An arginine reaches out from a helix near the C-terminus of our target, the Mrr-like N-terminal domain of a restriction system protein from the Patescibacteria group. Around it lies a largely helical site where charged and hydrophobic side chains mingle. The binder is a nanobody, numbered sequentially along its chain rather than by an antibody scheme. All structures and binding effects here are computed, not measured.

Target: MVKRIAGELYQRASINDLILFCLLTKKPSCDFEDLVNECFRNFPKVFCFSKIKKWPDSRKLDRPLRTLRKKKLIKGSPEKGFSLTSTGKQRAEEVVKSFRQEKLKI

Starting nanobody: QVQLVESGGGLVQPGGSLRLSCAASRSFRGALIMGWYRQAPGKERESVASHLLYRGTDYADSVKGRFTISRDNAKNTVYLQMNSLKPEDTAVYYCTTFTAPFFILSWGQGTQVTVSS

The two are predicted to dock like this:
């Protein structure tokens, strides 16, 4: 059975959690452009422009990335790439478990 | 899409042990989580054990200390060792994978475990 993540269910996750999830799938790090692309590919309703919904809106990552770095859930920079810290990995795995549980509901 | 085949279920007395196996038709490389769920009659499916991307394991409180999940990547197989079995462990046990990209959830057909005297 193949199913994309249901938009309704991932709307309960914070934008910070969605970014952590996207970083979990990228190794060993993910530069800013790749991260924007991954976030938009997985969660287009969250990361699209308001008018042109077919296009990613990179501005939606600016404050979340600052917050995630301040909370020490990620490290790095746009130029050198972002990666998860140990704490960030644990949080991202909890998000993955939550999404798996959403897909298991009857 | 990966196909999963469970084996090792059966009838066992309380206090007994079983080892469940889950063979995958292809490599687990895209798996974010490998795991076991169970569903008893009239109950919701519940997570039993999970093997996470960074080699962490997670267990339902009801099975901690009794069940152990492990994986053999060379054989594309996930195991669930179940010790000190109780009647309340009676259920159909399902192997699952949750893979990227596209967040595909795959299930086996399940294997029945019955704990009864």
């Amino acid at each position: 059975m193949v199913k994309r993540i249901a938009g309704e269910l991932y709307q309960r996750a914070s934008i910070n959690d969605l970014i952590l999830f996207c970083l979990l799938t990228k190794k060993p790090s993910c530069d800013f452009e790749d991260l924007v692309n991954e976030c938009f590919r997985n969660f287009p309703k969250v990361f699209c422009f308001s008018k042109i919904k077919k296009w990613p809106d990179s501005r939606k990552l600016d404050r979340p990335l600052r917050t995630l770095r301040k909370k020490k859930l990620i490290k790095g920079s746009p130029e050198k790439g972002f990666s998860l810290t140990s704490t960030g990995k644990q949080r991202a795995e909890e998000v993955v478990k939550s999404f798996r549980q959403e897909k298991l509901k009857i | 899409q990966v196909q999963l085949v469970e084996s090792g279920g059966g009838l066992v007395q309380p206090g007994g042990s079983l080892r469940l196996s889950c063979a995958a038709s292809r490599s687990f490389r895209g798996a974010l989580i490998m795991g076991w769920y169970r569903q008893a009659p009239g109950k919701e499916r519940e997570s039993v054990a999970s093997h996470l991307l960074y080699r962490g394991t997670d267990y339902a409180d009801s099975v901690k200390g009794r069940f152990t999940i492990s994986r053999d990547n060379a054989k594309n197989t996930v195991y669930l060792q179940m010790n000190s079995l109780k009647p309340e462990d009676t259920a159909v046990y399902y192997c699952t994978t949750f893979t990227a990209p596209f967040f595909i959830l795959s299930w086996g057909q399940g294997t029945q475990v019955t704990v009864s005297s």

Each mutant is made from the best design so far and compared with it. Substitutions always refer to the binder.

We begin with Y54F/F98A. Tyr54, in CDR2, lies against the target's Leu24, Lys89 and Glu93, and its backbone hydrogen-bonds to Glu93. Phe98, in CDR3, rests on the target's Val96, Phe99, Arg100 and Lys103. This mutant is predicted to be a weaker binder. It yields no reliable binding pose, so its contacts are unknown. Losing the large ring at 98 is a plausible cause, but the two substitutions cannot be separated.

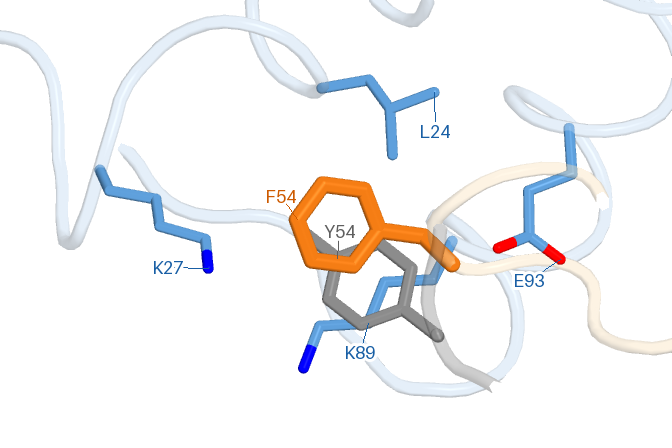
Y54F laid onto the earlier pose near Leu24, Lys89 and Glu93, with the old side chain gray, the new one orange and target residues blue. Dashes in these pictures mark polar contacts in a single prediction; the text follows the consensus of the predictions, so the two can differ.

L52S replaces a CDR2 leucine that touches the target's Glu93 and Lys97. Predicted affinity falls, and the binder cannot be placed with confidence. Charged residues have hydrocarbon stems, and leucine probably covers these in a way that a small, polar serine cannot.

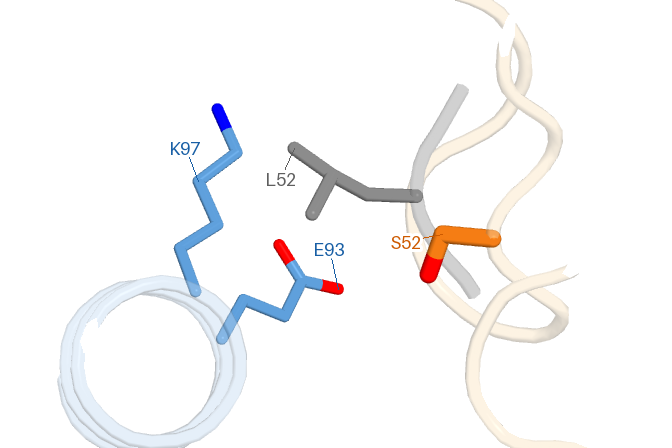
L52S beside the target's Glu93 and Lys97.

Next consider L32P/F103L. Leu32, in CDR1, contacts the target's Phe21, Thr25 and Val96. Phe103, in CDR3, meets the target's Phe21 and Asn42 and makes a backbone hydrogen bond to Lys103. Modelled binding worsens, with no dependable pose. Both substitutions reduce side chains that cover Phe21, and either could be responsible.

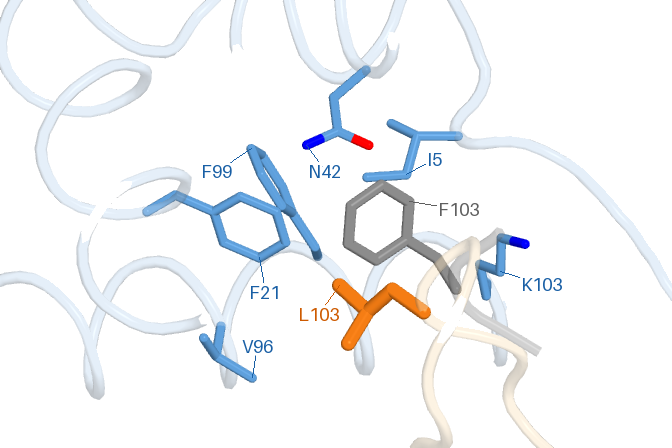
F103L laid onto the earlier pose near the target's Phe21, Asn42, Phe99 and Lys103.

F102G/L105E alters two CDR3 residues: Phe102 only grazes the target's Arg41 and Lys103, while Leu105 sits against Lys103 and Leu104. With these installed, the binder is expected to prove inferior. Its position is uncertain. Glutamate may suit the hydrophobic Leu104 poorly, or glycine may loosen the loop.

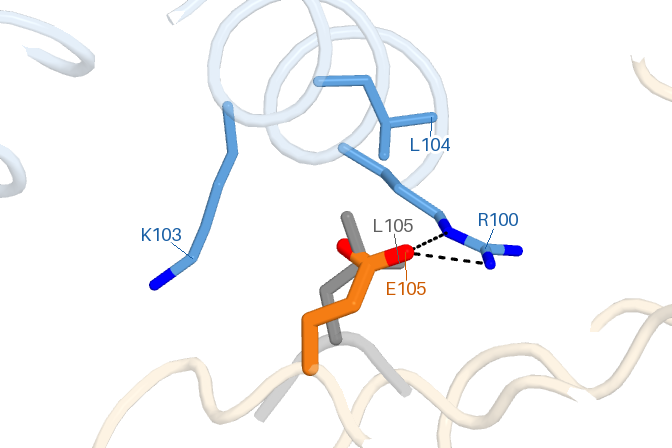
L105E beside the target's Arg100, Lys103 and Leu104.

In L52Y/F98R, the leucine over the target's Glu93 and Lys97 becomes tyrosine, and the ring spanning Val96, Phe99, Arg100 and Lys103 becomes arginine. Predicted recognition of the target is poorer, and no clear pose emerges. The new arginine would bring positive charge near the target's Arg100 and Lys103, though crowding by tyrosine could also contribute.

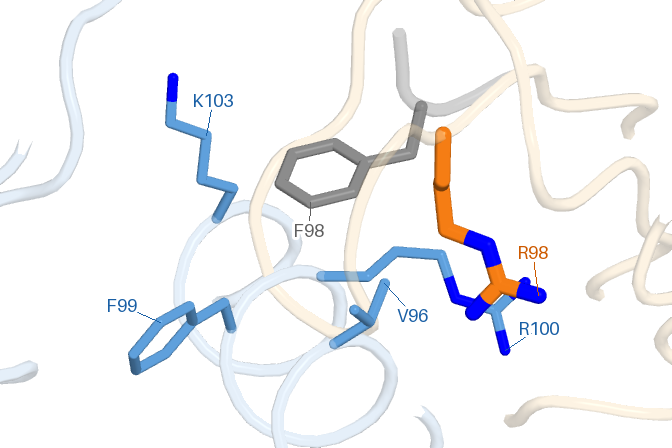
F98R laid onto the earlier pose near the target's Val96, Phe99, Arg100 and Lys103.

S50N/P101L changes Ser50 of CDR2, which hydrogen-bonds to the target's Arg100, and Pro101 of CDR3, which brushes Arg41. The mutant is predicted to be about equally effective, and is not carried forward. Asn50 keeps the hydrogen bond, while Leu101 finds no lasting partner. Elsewhere, the binder's Leu53 gains a backbone hydrogen bond to the target's Glu93, and its Arg55 meets Gln90. Evidently, extra contacts need not raise predicted affinity.

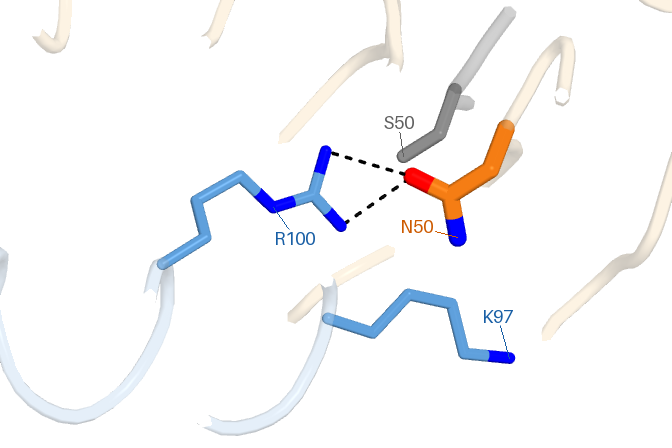
S50N beside the target's Lys97 and Arg100.

F98Y adds just a hydroxyl to the ring that lies on the target's Val96, Phe99, Arg100 and Lys103. Computed affinity drops, and the model settles on no pose. The hydroxyl may lack room or a bonding partner. Because this substitution stands alone, it shows that position 98 is sensitive even to a conservative change.

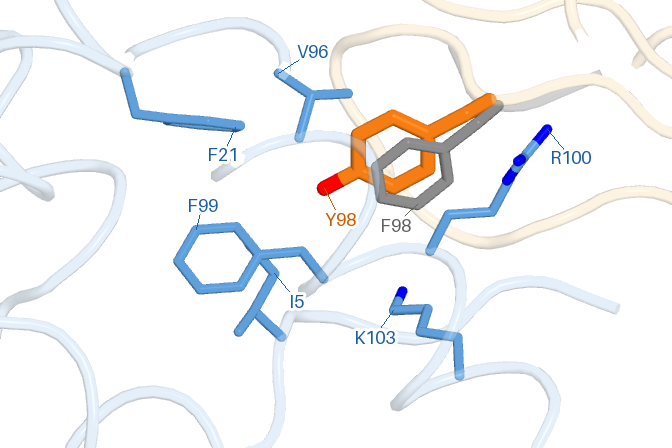
F98Y laid onto the earlier pose near the target's Phe21, Val96, Phe99 and Arg100.

I33Y replaces the CDR1 isoleucine that nestles against the target's Val96, Lys97 and Arg100. Binding is predicted to worsen, leaving no trustworthy arrangement to inspect. A rigid aromatic ring may be too bulky so close to the helix.

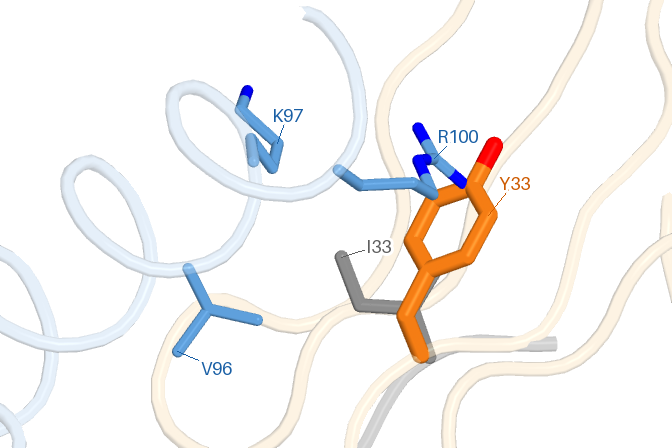
I33Y laid onto the earlier pose near the target's Val96, Lys97 and Arg100.

L32V/D58G shortens the leucine on the target's Phe21, Thr25 and Val96, and removes the CDR2 aspartate that forms a salt bridge with Lys97. We can expect an inferior binder, again without a well-defined pose. Reduced hydrophobic reach and the missing charge pair are both reasonable explanations.

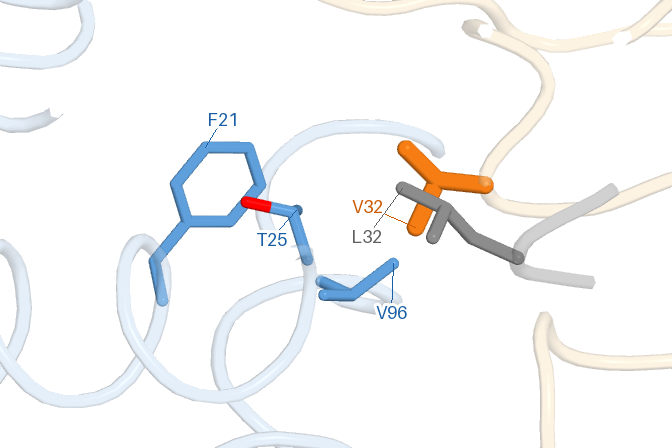
L32V beside the target's Phe21, Thr25 and Val96.

Y54S removes the ring that lies along the target's Leu24, Lys89 and Glu93. Predicted recognition improves, and this mutant becomes the best design so far. Ser54 still touches Leu24 and Glu93 and hydrogen-bonds to Glu93. The contact with Lys89 goes, as does that between the binder's Leu53 and Leu24. A compact hydrogen-bond donor seems to suit the glutamate better than a large ring does.

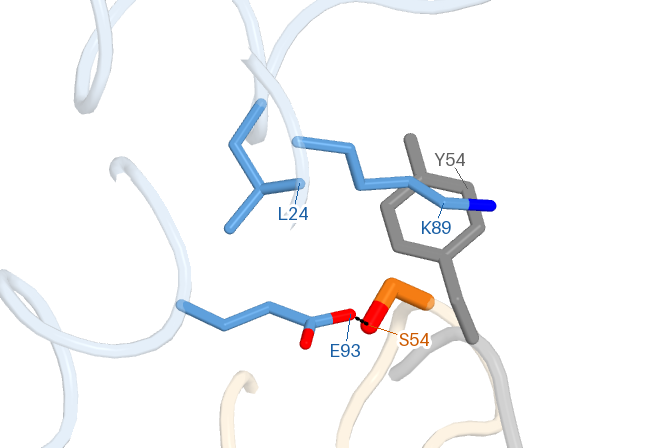
Y54S beside the target's Leu24, Lys89 and Glu93.

With Ser54 in place, the binder's Phe103 sits among the target's Phe21, Phe43 and Phe99, and F103I exchanges it for isoleucine. The result is predicted to be a weaker binder, with uncertain placement. Isoleucine is hydrophobic too, so the likely loss is the size and flat shape that fit an aromatic cluster.

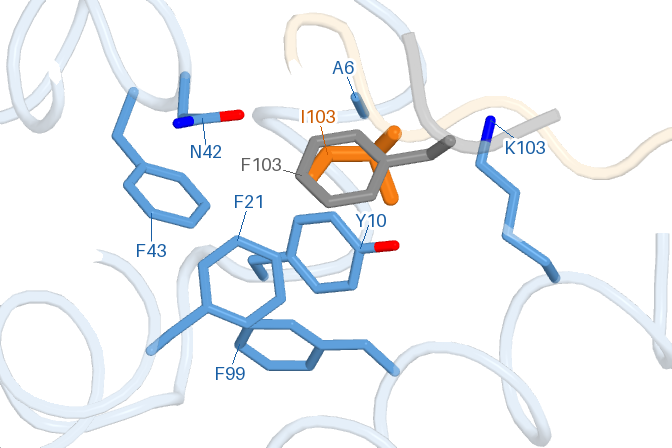
F103I near the target's Phe21, Phe43 and Phe99.

L32N puts an amide where leucine now contacts the target's Phe21 and Val96. Predicted affinity falls steeply, and no credible pose is found. The two side chains are similar in size, which points to polarity: asparagine would give up water without gaining hydrogen bonds from these nonpolar neighbours.

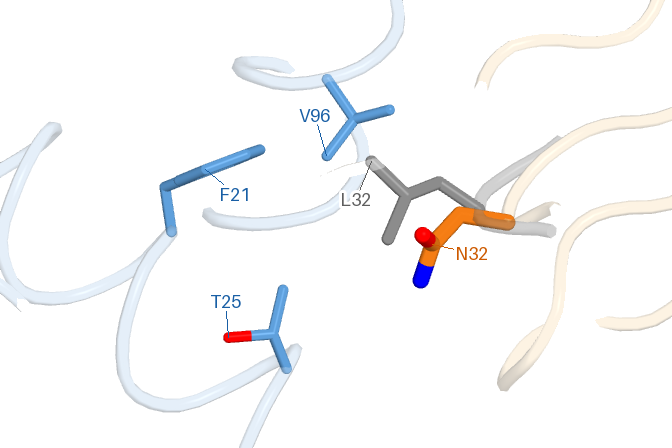
L32N beside the target's Phe21, Thr25 and Val96.

F103N places the same amide where the binder's ring meets the target's Phe21, Phe43 and Phe99. Modelled binding worsens greatly, and the pose is unresolved. Compare isoleucine, whose penalty is milder: it probably retains some hydrophobic contact, whereas asparagine gives up both the ring and the nonpolar character.

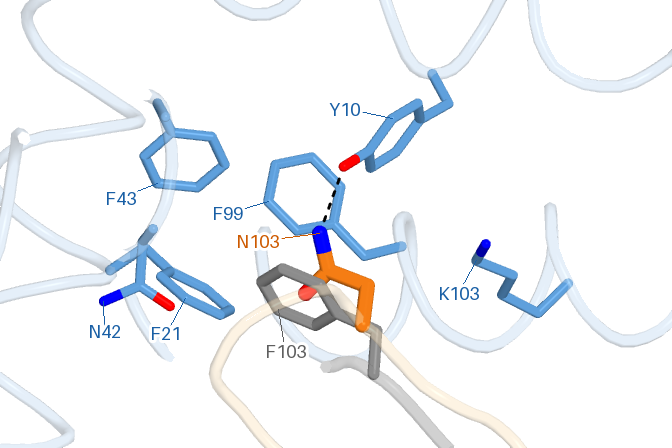
F103N near the target's Phe21, Asn42, Phe43 and Phe99.

I33E/G56S changes the isoleucine against the target's Val96, Lys97 and Arg100, along with a CDR2 glycine that only skims Glu93. The binder is expected to prove far superior, and both substitutions join Ser54 in the best design so far. Glu33 lies against Arg100 and forms a salt bridge with it, while Ser56 hydrogen-bonds to Glu93. The binder's Tyr37 and Ser50 lose their contacts with Arg100. Each new side chain complements a target charge, so either or both may supply the gain.

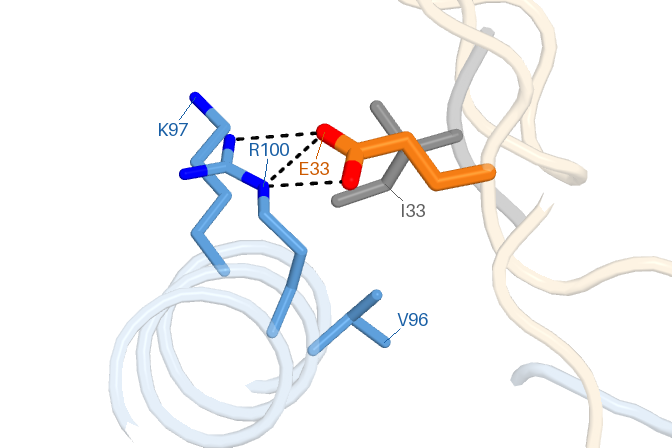
I33E beside the target's Val96, Lys97 and Arg100.

S54D replaces the serine that touches and hydrogen-bonds to the target's Glu93. Predicted recognition is much poorer. Asp54 holds no consistent contact with the target. Aspartate cannot ordinarily donate a hydrogen bond from its side chain, and its negative charge probably repels the glutamate.

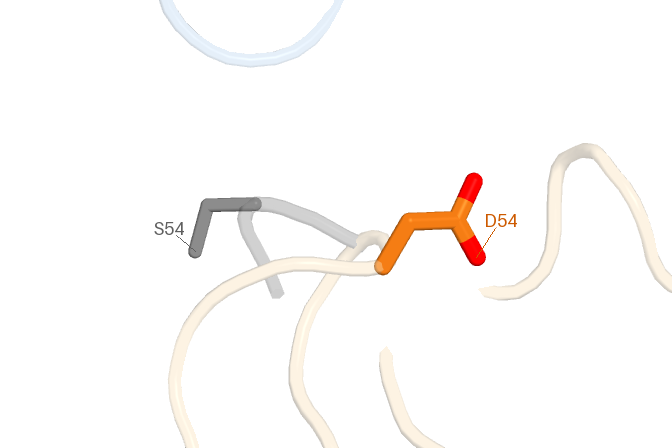
S54D, with the old binder laid onto the new pose and no target residue near enough to draw.

S54K puts a positive charge in place of that same serine partner of the target's Glu93. This mutant is predicted to be a weaker binder, though the loss is less severe than with aspartate. Lys54 lies against the target's Leu24 and Lys89 and hydrogen-bonds to the backbone of Lys26, and the binder's Leu53 regains Leu24. No salt bridge to Glu93 forms. Lysine is apparently too long to take over the short-range bond that serine makes.

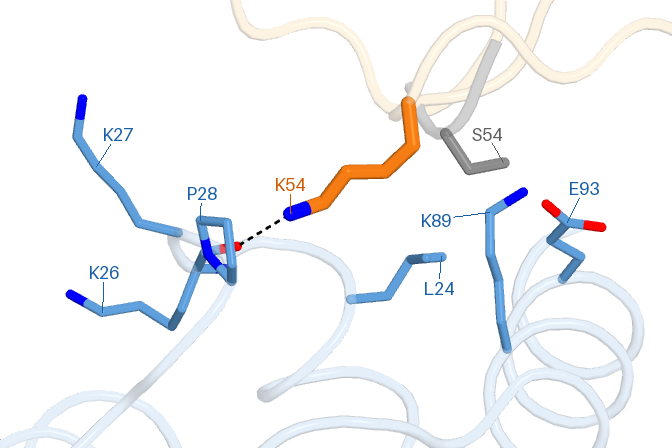
S54K near the target's Leu24, Lys26, Lys89 and Glu93.

E33Q keeps the shape of the glutamate paired with the target's Arg100 but removes its charge. Computed affinity falls sharply, and the binder has no convincing pose. This argues that the salt bridge itself matters in the present design, although it does not tell us how much Ser56 contributes.

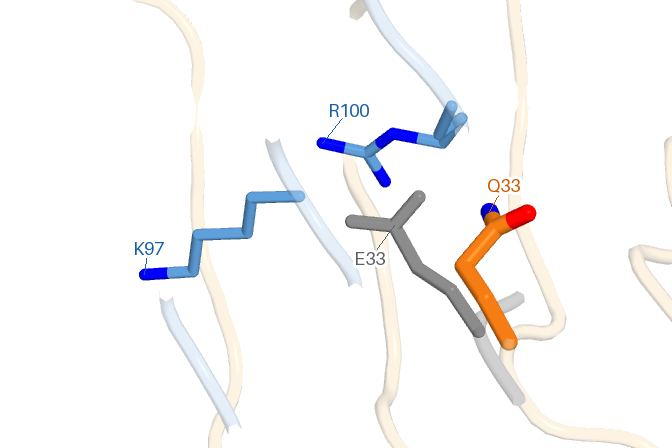
E33Q beside the target's Lys97 and Arg100.

L53I swaps a CDR2 leucine, now resting on the target's Thr25, for its isomer. Predicted binding improves, and Ile53 is kept in the best design so far. The new side chain contacts the target's Leu24 instead. Branching closer to the backbone may fit this more hydrophobic partner well, though the contacts alone do not settle the reason.

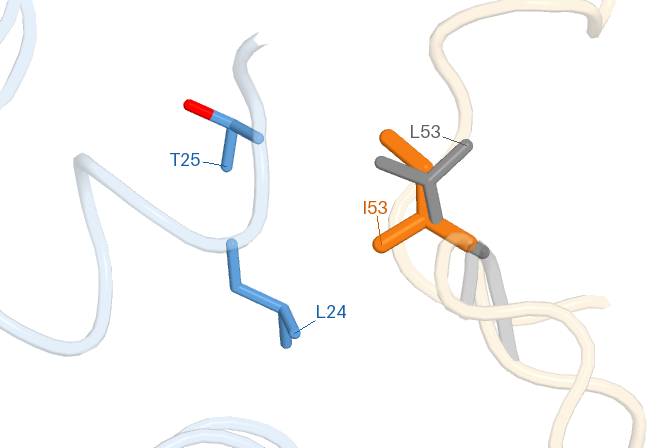
L53I beside the target's Leu24 and Thr25.

L32P/T99G changes Leu32, which here contacts the target's Phe21, and Thr99 of CDR3, which has no regular target partner. The binder is expected to prove far inferior. Pro32 touches Phe21 and Val96, Gly99 remains out of contact, and the binder's Tyr37 gains a hydrogen bond to the target's Arg100. These contacts do not explain the loss. Proline restricts a backbone and glycine frees it, so altered loop shape is one possibility.

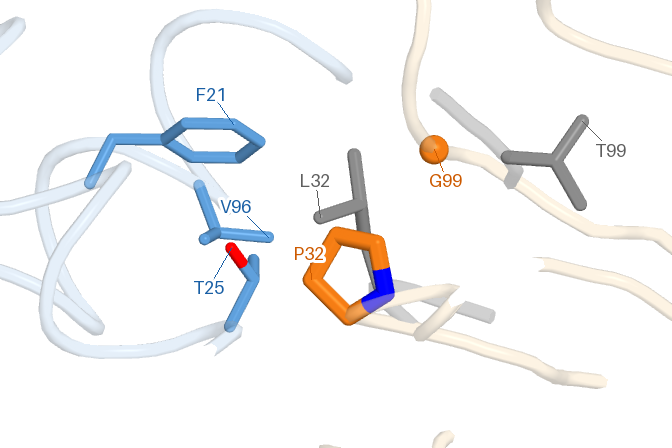
L32P/T99G, shown with the target's Phe21, Thr25 and Val96.

The best design overall carries I33E/L53I/Y54S/G56S. It is predicted to bind far better than the starting nanobody, and its interface is modelled with confidence.

Final nanobody: QVQLVESGGGLVQPGGSLRLSCAASRSFRGALEMGWYRQAPGKERESVASHLISRSTDYADSVKGRFTISRDNAKNTVYLQMNSLKPEDTAVYYCTTFTAPFFILSWGQGTQVTVSS

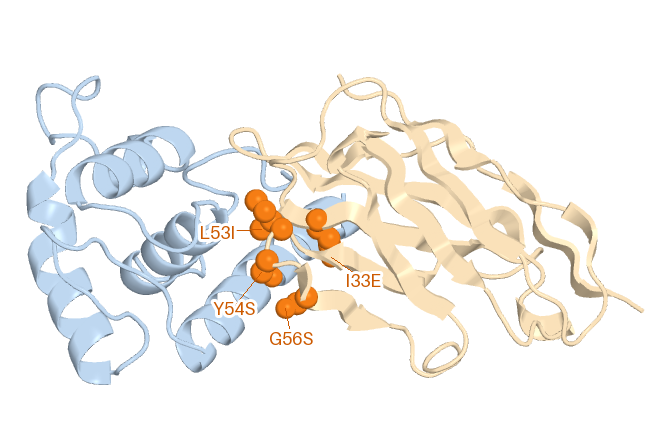
The final complex, with the target pale blue, the binder pale orange and the side chains that differ from the start as orange spheres.

What, then, does this target want? On its nonpolar surface, the predictions favor well-fitted hydrophobic side chains. The binder's Phe103 lies among the target's Leu9, Phe21, Phe43 and Phe99, and its Phe98 against Phe99, Arg100 and Lys103. Leucine at binder position 32 covers the target's Phe21, isoleucine at 53 meets Leu24, and leucine at 52 lies along Glu93. The binder's Tyr37, Leu105 and Trp107 gather around the target's Leu104, though none is tested alone.

At the target's charges, the predictions favor complementary partners of the right length: glutamate at binder position 33 for Arg100, and serine at 54 for Glu93. Ser56 also bonds to Glu93 and Asp58 pairs with Lys97, but their separate contributions are unknown.

The predictions argue against small polar residues at binder positions 32, 52 and 103, against giving up the ring at 103 or adding a hydroxyl at 98, and against a bulky ring or neutral amide at 33. At 54 they disfavor long or bulky side chains and, most strongly, a negative charge near the target's Glu93.